The target is 50S ribosomal protein L29: MSTIEKALEFEKTKFKSLSTSERVEISRKAKSLILELNEIYKVKKDDKIMDIMKRLTAIKRKVEKRLLGKHLLNNI

The starting antibody Fv, with heavy (HC) and light (LC) chains each numbered sequentially, is: VH: QVQLVQSGAEVKKPGASVKVSCKAFGYTFTDYSMHWVRQAPGQGLEWVGWINPDFGVANYAQKFQGRVTMTRDTSISTAYMELSRLRSDDTAVYYCARELPRGDALDIWGQGTMVTVSS VL: DIQMTQSPSSVSASVGDRVTIACRASESIDLALNWYQQRPGKAPQLLIYAANNLQSGVPSRFSGSGSGTDFTLTINSLQPEDFATYYCQQDFSLPLTFGGGTKLEIK

Structure prediction before any mutation:
Amino acid sequence: MSTIEKALEFEKTKFKSLSTSERVEISRKAKSLILELNEIYKVKKDDKIMDIMKRLTAIKRKVEKRLLGKHLLNNI
Amino acid sequence: QVQLVQSGAEVKKPGASVKVSCKAFGYTFTDYSMHWVRQAPGQGLEWVGWINPDFGVANYAQKFQGRVTMTRDTSISTAYMELSRLRSDDTAVYYCARELPRGDALDIWGQGTMVTVSS
Amino acid sequence: DIQMTQSPSSVSASVGDRVTIACRASESIDLALNWYQQRPGKAPQLLIYAANNLQSGVPSRFSGSGSGTDFTLTINSLQPEDFATYYCQQDFSLPLTFGGGTKLEIK
Repeated sequence: MSTIEKALEFEKTKFKSLSTSERVEISRKAKSLILELNEIYKVKKDDKIMDIMKRLTAIKRKVEKRLLGKHLLNNI
Repeated sequence: QVQLVQSGAEVKKPGASVKVSCKAFGYTFTDYSMHWVRQAPGQGLEWVGWINPDFGVANYAQKFQGRVTMTRDTSISTAYMELSRLRSDDTAVYYCARELPRGDALDIWGQGTMVTVSS
Repeated sequence: DIQMTQSPSSVSASVGDRVTIACRASESIDLALNWYQQRPGKAPQLLIYAANNLQSGVPSRFSGSGSGTDFTLTINSLQPEDFATYYCQQDFSLPLTFGGGTKLEIK
């Protein structure tokens, strides 16, 4: 499966009721896909690839913002 | 052209709070996440946390959770970091730094704000 | 947390030399490794992102290589302005973590 196909399939995944460890894994997977897409983008300079990278970044940020507010007890 | 300009040096006593500002120029402030990184004298770099300036949602390193608050004012393109219950080992230069849109590295850094905590 | 180990902690070299700085991650970080230069009294500046991507405006004598856990910054033909401290940093997983730094000194 191509990197673009893997990224589009990742976007279709519904991220509901995630544990802390699942959020970490999803965040890392999103980053890995962004890095793979960047290798293609720096050669092709295709705006569609940049758009996919931006959407994956948004998913990563959304997943990460809940790591501290919901599942991490860092107070005290 | 593209730059981050931070507020001036601060001298504080233990137990006080400090609020450092970081004003963005030359780019759309809400398009880029903002990070805060500190460096104690003669030491390396330590990540404090980041804020999404569009929604105002922040993440903090566990070490600072409960003592740090990151906020922003989008009308003046300014990010803030407030650190409370200061200790002498909080003495450091505090940098703001912009994250690239695709969530990669920190490409633009502020000049740094020296915060000195002494009794 | 992902620990970043940088070596050597310092190196002395002459203008025109080739210098190599190593960075190791405690677990695989894919290509999520960045390099920064910090001149004395200045903020860090991005040199390399995503292991091997040269930041705009950075001279071509700088290059990055590696993936997984082992990464290298190479400076070919040192110039006087290259004498600084260099940091690696991972952005694979939060919290972001930095290597301890490598101070490059002129001989």

All structures and effects on binding described here are computational predictions, not measurements.

## LC E27W

What happens when LC E27W puts a tryptophan in CDR-L1? The swap is expected to hurt binding. LC Glu27 forms a salt bridge with target Arg28, which an uncharged ring cannot replace, and the variant has no reliably modelled placement.

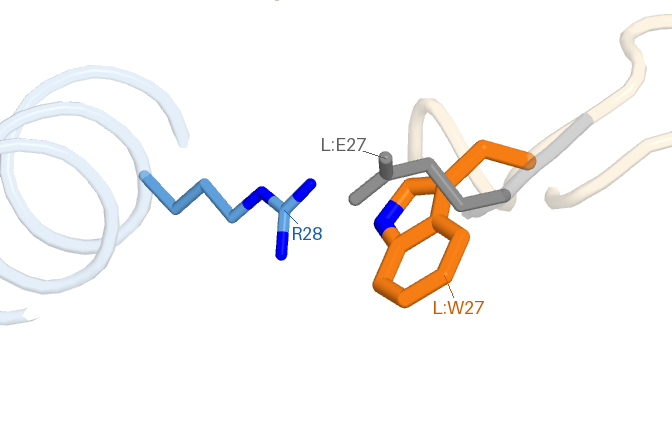
LC E27W beside target Arg28, with the old side chain gray, the new one orange and target residues blue. Here and below, any dashes link polar atoms that lie close in one sampled model; the text goes by what most predictions agree on, which may be fewer bonds.

## LC F92E

How does an acid fare in CDR-L3, with LC F92E? The predicted effect is negative. LC Phe92 rests against target Arg28 and Lys31. The variant's pose is uncertain, but these basic residues may favor a ring along their hydrocarbon stems over another opposite charge.

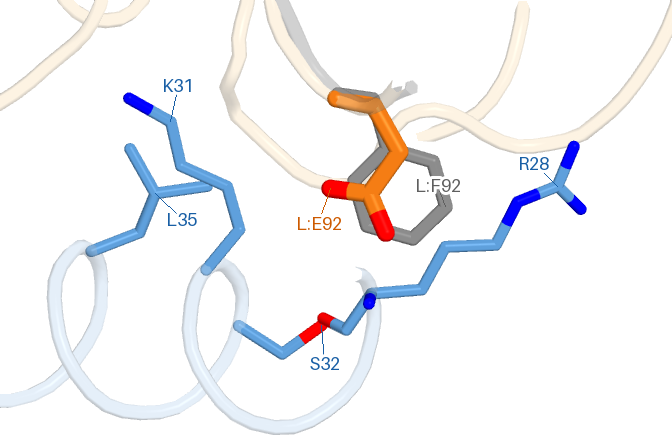
LC F92E overlaid on the earlier pose, with target Arg28, Lys31, Ser32 and Leu35.

## LC E27R, N52W and S93G

What do LC E27R, N52W and S93G do together? They make a far poorer predicted binder, with no dependable pose. Originally, LC Glu27 and Ser93 engage target Arg28, while LC Asn52 in CDR-L2 hydrogen-bonds to target Lys42. Charge reversal, added bulk and a missing hydroxyl could each contribute.

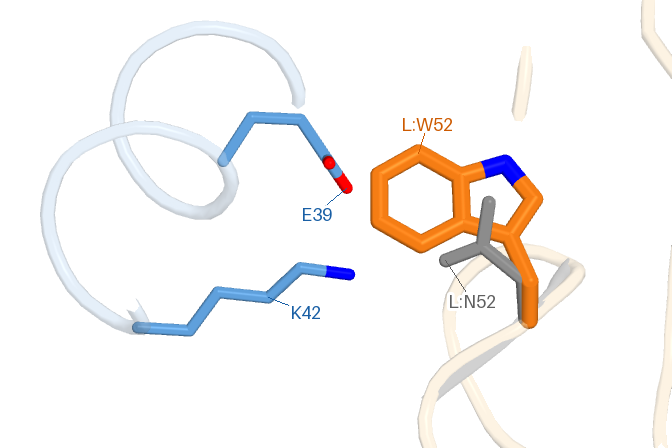
LC N52W overlaid on the earlier pose, with target Glu39 and Lys42.

## HC W50Y and LC L94Y

How do two tyrosines, HC W50Y and LC L94Y, suit the site? They are expected to hurt badly. HC Trp50 in CDR-H2 lies against target Arg61, and LC Leu94 in CDR-L3 against target Glu64. The variant cannot be placed with confidence, and neither swap can be singled out.

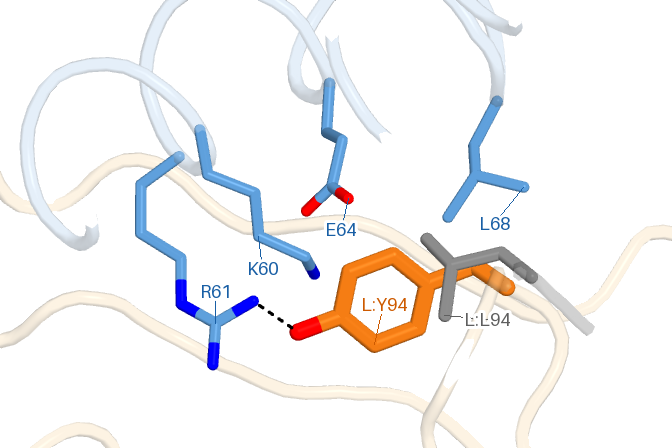
LC L94Y among target Lys60, Arg61, Glu64 and Leu68.

## HC W50S

What about HC W50S alone? Its predicted effect is strongly negative. Serine is probably too small to replace the broad ring against target Arg61, though the new arrangement is unclear. The starting design remains the current lead.

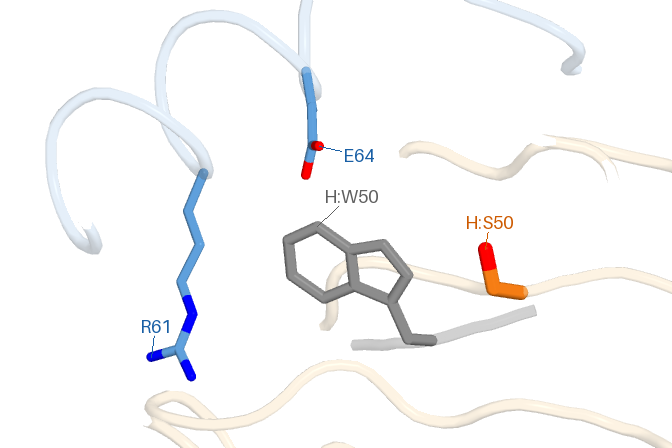
HC W50S near target Arg61 and Glu64.

## HC N52D

Does turning an amide into an acid matter, with HC N52D in CDR-H2? It is predicted to be beneficial. HC Asn52 has no consistent partner, whereas aspartate sits against target Lys65 and forms a salt bridge, adding charge with little change in shape. This variant becomes the current lead.

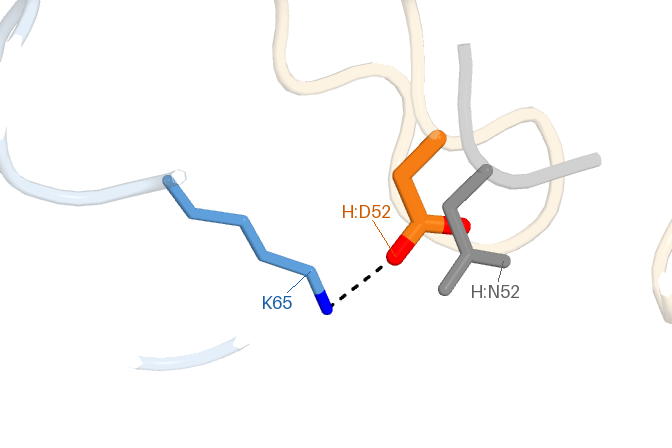
HC N52D beside target Lys65.

## LC F92D

How does the shorter acid do, in LC F92D? The swap is predicted to be strongly deleterious. It removes the ring lying against target Arg28 and Lys31 and leaves no trustworthy pose. As with glutamate, charge seems a poor substitute for that packing.

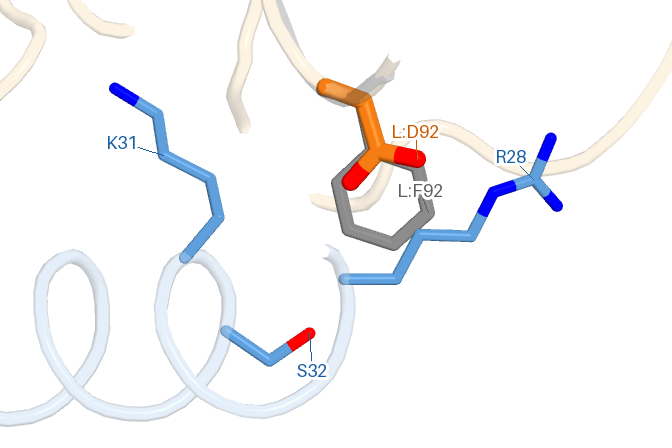
LC F92D overlaid on the earlier pose, with target Arg28, Lys31 and Ser32.

## LC F92L

And if the position stays hydrophobic, with LC F92L? This is also a poorer predicted binder. Leucine still touches target Arg28 and Lys31, so the contacts alone do not explain the drop. A flat ring may simply cover them better.

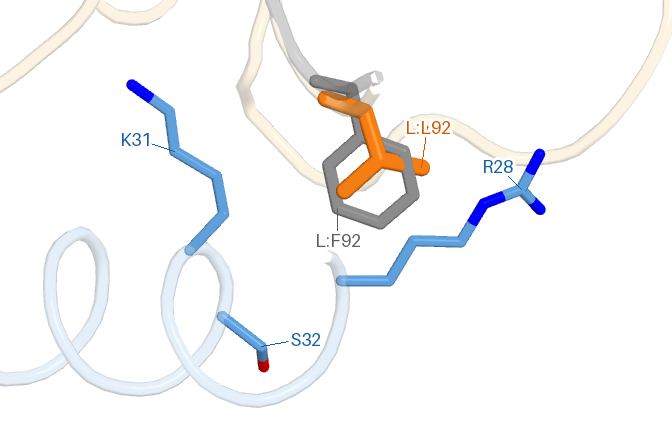
LC F92L with target Arg28, Lys31 and Ser32.

## HC S33Y and R102L

What comes of pairing HC S33Y in CDR-H1 with HC R102L in CDR-H3? The pair is expected to help, and both join the current lead. HC Tyr33 packs against target Arg61, which serine only grazed. HC Leu102 keeps arginine's contact with target Met50, loses a backbone hydrogen bond to Thr57, and adds Met53 and Lys54.

Extra packing at either site may outweigh the losses, which include LC Asp30's contact with target Leu35 and LC Asn53's hydrogen bond to target Asn38.

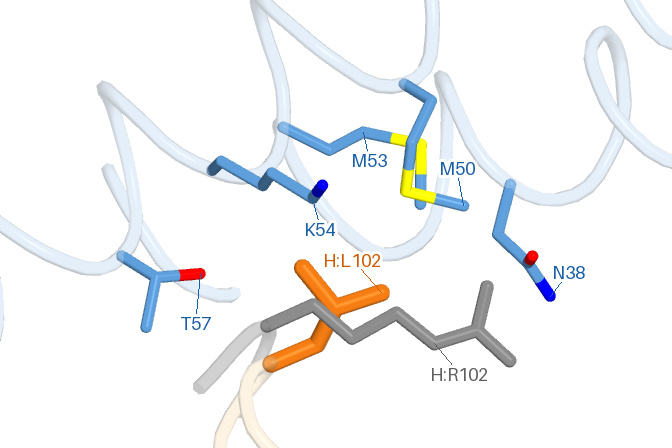
HC R102L with target Asn38, Met50, Met53, Lys54 and Thr57.

## HC G103F

Is there room in CDR-H3 for HC G103F? The predicted effect is positive, and the swap is kept. Glycine offers a backbone hydrogen bond to target Lys31, whereas phenylalanine settles against target Leu35 and Asn38, plausibly filling unused space. The pose shifts: LC Asp30 approaches the like-charged target Glu36, HC Pro101 loses a backbone hydrogen bond to target Arg61, and LC Asn53 stops packing against target Lys42.

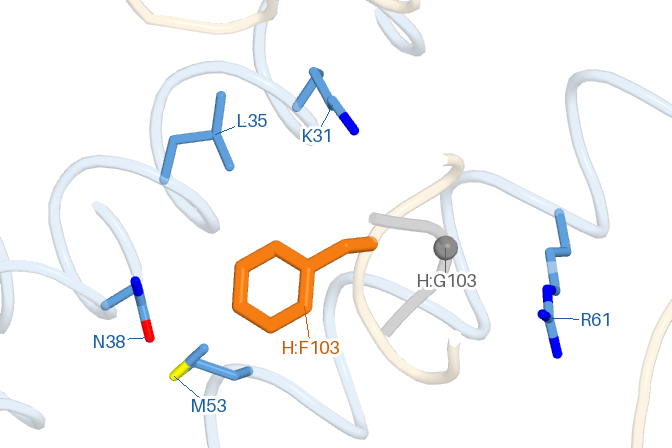
HC G103F with target Lys31, Leu35, Asn38, Met53 and Arg61.

## HC Y33E, HC D104Y and LC E27D

What if HC Y33E, HC D104Y and LC E27D rearrange the acids? The result is a far poorer predicted binder. In CDR-H3, HC Asp104 forms salt bridges with target Lys31 and Lys60. Tyrosine trades these for packing against target Lys60, Arg61 and Glu64, with hydrogen bonds to the latter two.

Meanwhile, HC Glu33 hardly reaches target Arg61, the shorter LC Asp27 loses the bridge to target Arg28, and HC Phe103 leaves target Leu35. The new contacts apparently cannot offset these combined losses.

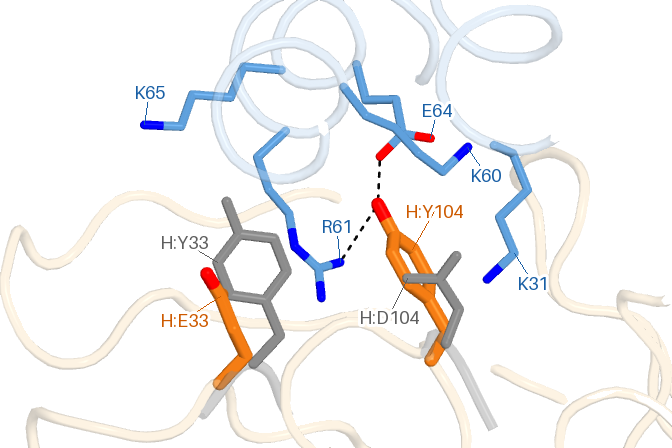
HC D104Y and Y33E with target Lys31, Lys60, Arg61, Glu64 and Lys65.

## HC F103S, HC D104Y and LC L31W

How does redistributing aromatic bulk through HC F103S, HC D104Y and LC L31W turn out? It is expected to hurt greatly. The swaps remove HC Phe103's ring and HC Asp104's charge, and enlarge LC Leu31, which meets target Leu35 and Glu39. With three changes and no reliable pose, the cause stays open.

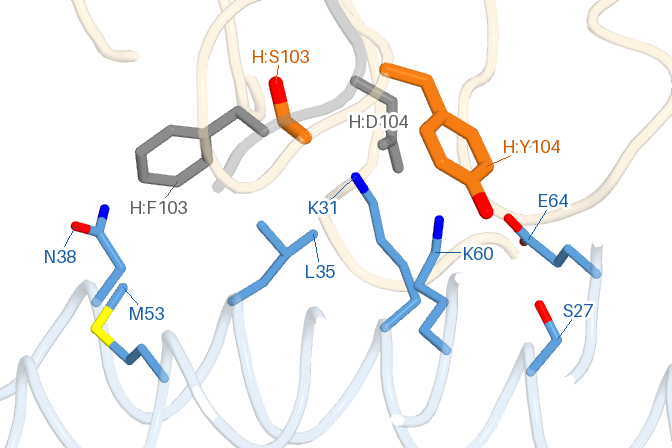
HC D104Y and F103S overlaid on the earlier pose, with target residues including Lys31, Leu35, Asn38 and Lys60.

## HC Y33S, HC L102H and LC F92Y

Where do HC Y33S, HC L102H and LC F92Y take the design? Together they are predicted to be strongly deleterious. HC Ser33 loses target Arg61, HC His102 keeps target Lys54 but neither methionine, and LC Tyr92 keeps target Arg28 but not Lys31. HC Trp50 also parts from target Lys65. Thinner packing is a likely cause, despite new contacts from LC Asp30 and Asn53.

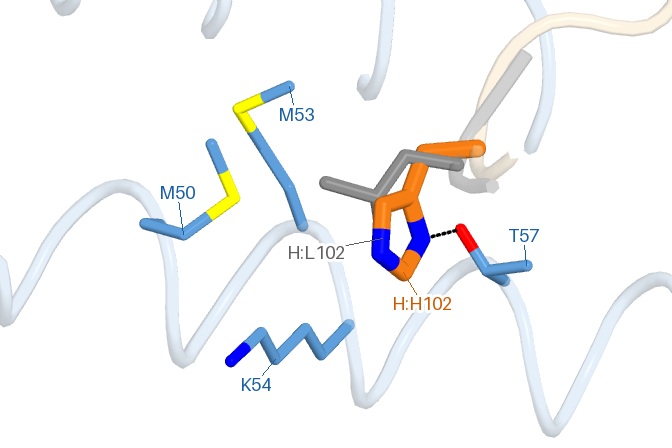
HC L102H with target Met50, Met53, Lys54 and Thr57.

## LC D30H

What does removing a CDR-L1 charge with LC D30H do? It is predicted to be about neutral, so the current lead keeps aspartate. Histidine touches target Ser32 instead of hydrogen-bonding to it, and the like-charge pairing with target Glu36 disappears. The two effects may cancel.

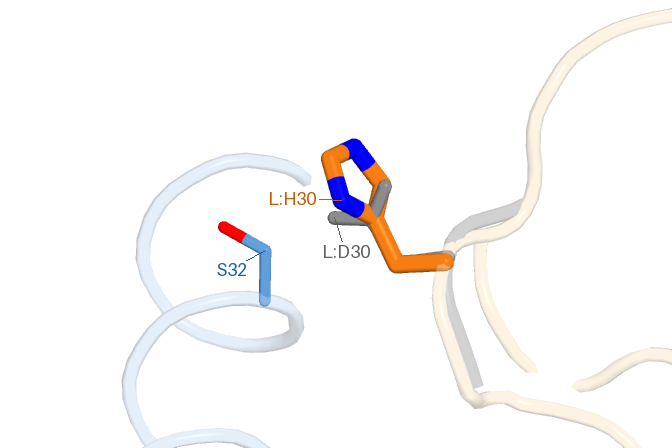
LC D30H beside target Ser32.

## HC F55D, HC L102I and LC L94S

How do HC F55D, HC L102I and LC L94S combine? They give a better predicted binder, and all are kept. In CDR-H2, HC Asp55 forms a salt bridge with target Lys65, which phenylalanine only brushed. HC Ile102 holds target Met53 and Lys54 but not Met50, and LC Ser94 gives up target Glu64 and Leu68.

As the pose shifts, LC Ala50 meets target Leu35 and LC Asn53 regains its hydrogen bond to target Asn38. The new bridge may contribute, but no variant isolates it.

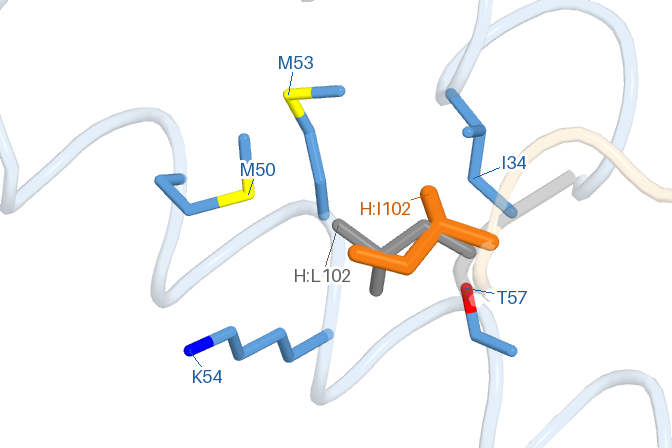
HC L102I with target Ile34, Met50, Met53, Lys54 and Thr57.

## What the predictions favor

The best design carries HC S33Y, N52D, F55D, R102I and G103F, plus LC L94S. It is a far better predicted binder than the start, with a confidently modelled interface.

Its sequence is: VH: QVQLVQSGAEVKKPGASVKVSCKAFGYTFTDYYMHWVRQAPGQGLEWVGWIDPDDGVANYAQKFQGRVTMTRDTSISTAYMELSRLRSDDTAVYYCARELPIFDALDIWGQGTMVTVSS VL: DIQMTQSPSSVSASVGDRVTIACRASESIDLALNWYQQRPGKAPQLLIYAANNLQSGVPSRFSGSGSGTDFTLTINSLQPEDFATYYCQQDFSSPLTFGGGTKLEIK

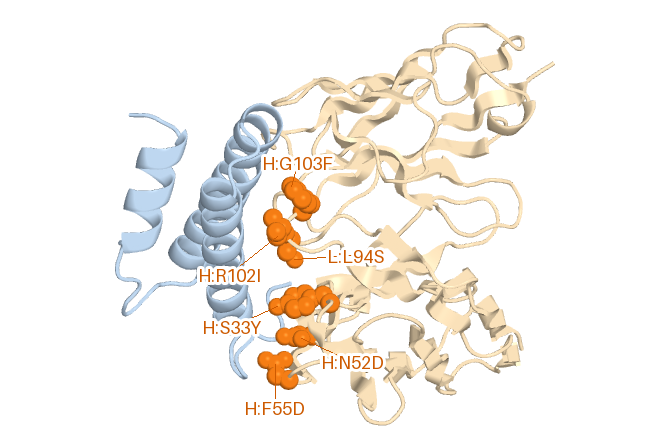
The final complex, with the target pale blue, the binder pale orange and side chains that differ from the start as orange spheres.

The predictions favor acids placed to meet this target's basic residues: LC Glu27 for Arg28, LC Asp91 for Lys31, HC Asp104 for Lys31 and Lys60, HC Glu99 for Arg61, and HC Asp52 and Asp55 for Lys65.

They also favor aromatic packing from LC Phe92, HC Trp50 and HC Phe103, each supported by single swaps. Tyrosine at HC 33 and a branched hydrophobic residue at HC 102, facing target Met53 and Lys54, look useful too, though the evidence comes only from combinations. LC 30 tolerates histidine as well as aspartate.

The changes to avoid are shrinking HC Trp50, replacing LC Phe92 and giving up established salt bridges. A nearby lysine or arginine is not reason enough to add an acid: where a ring already lies along it, the predictions favor keeping the ring.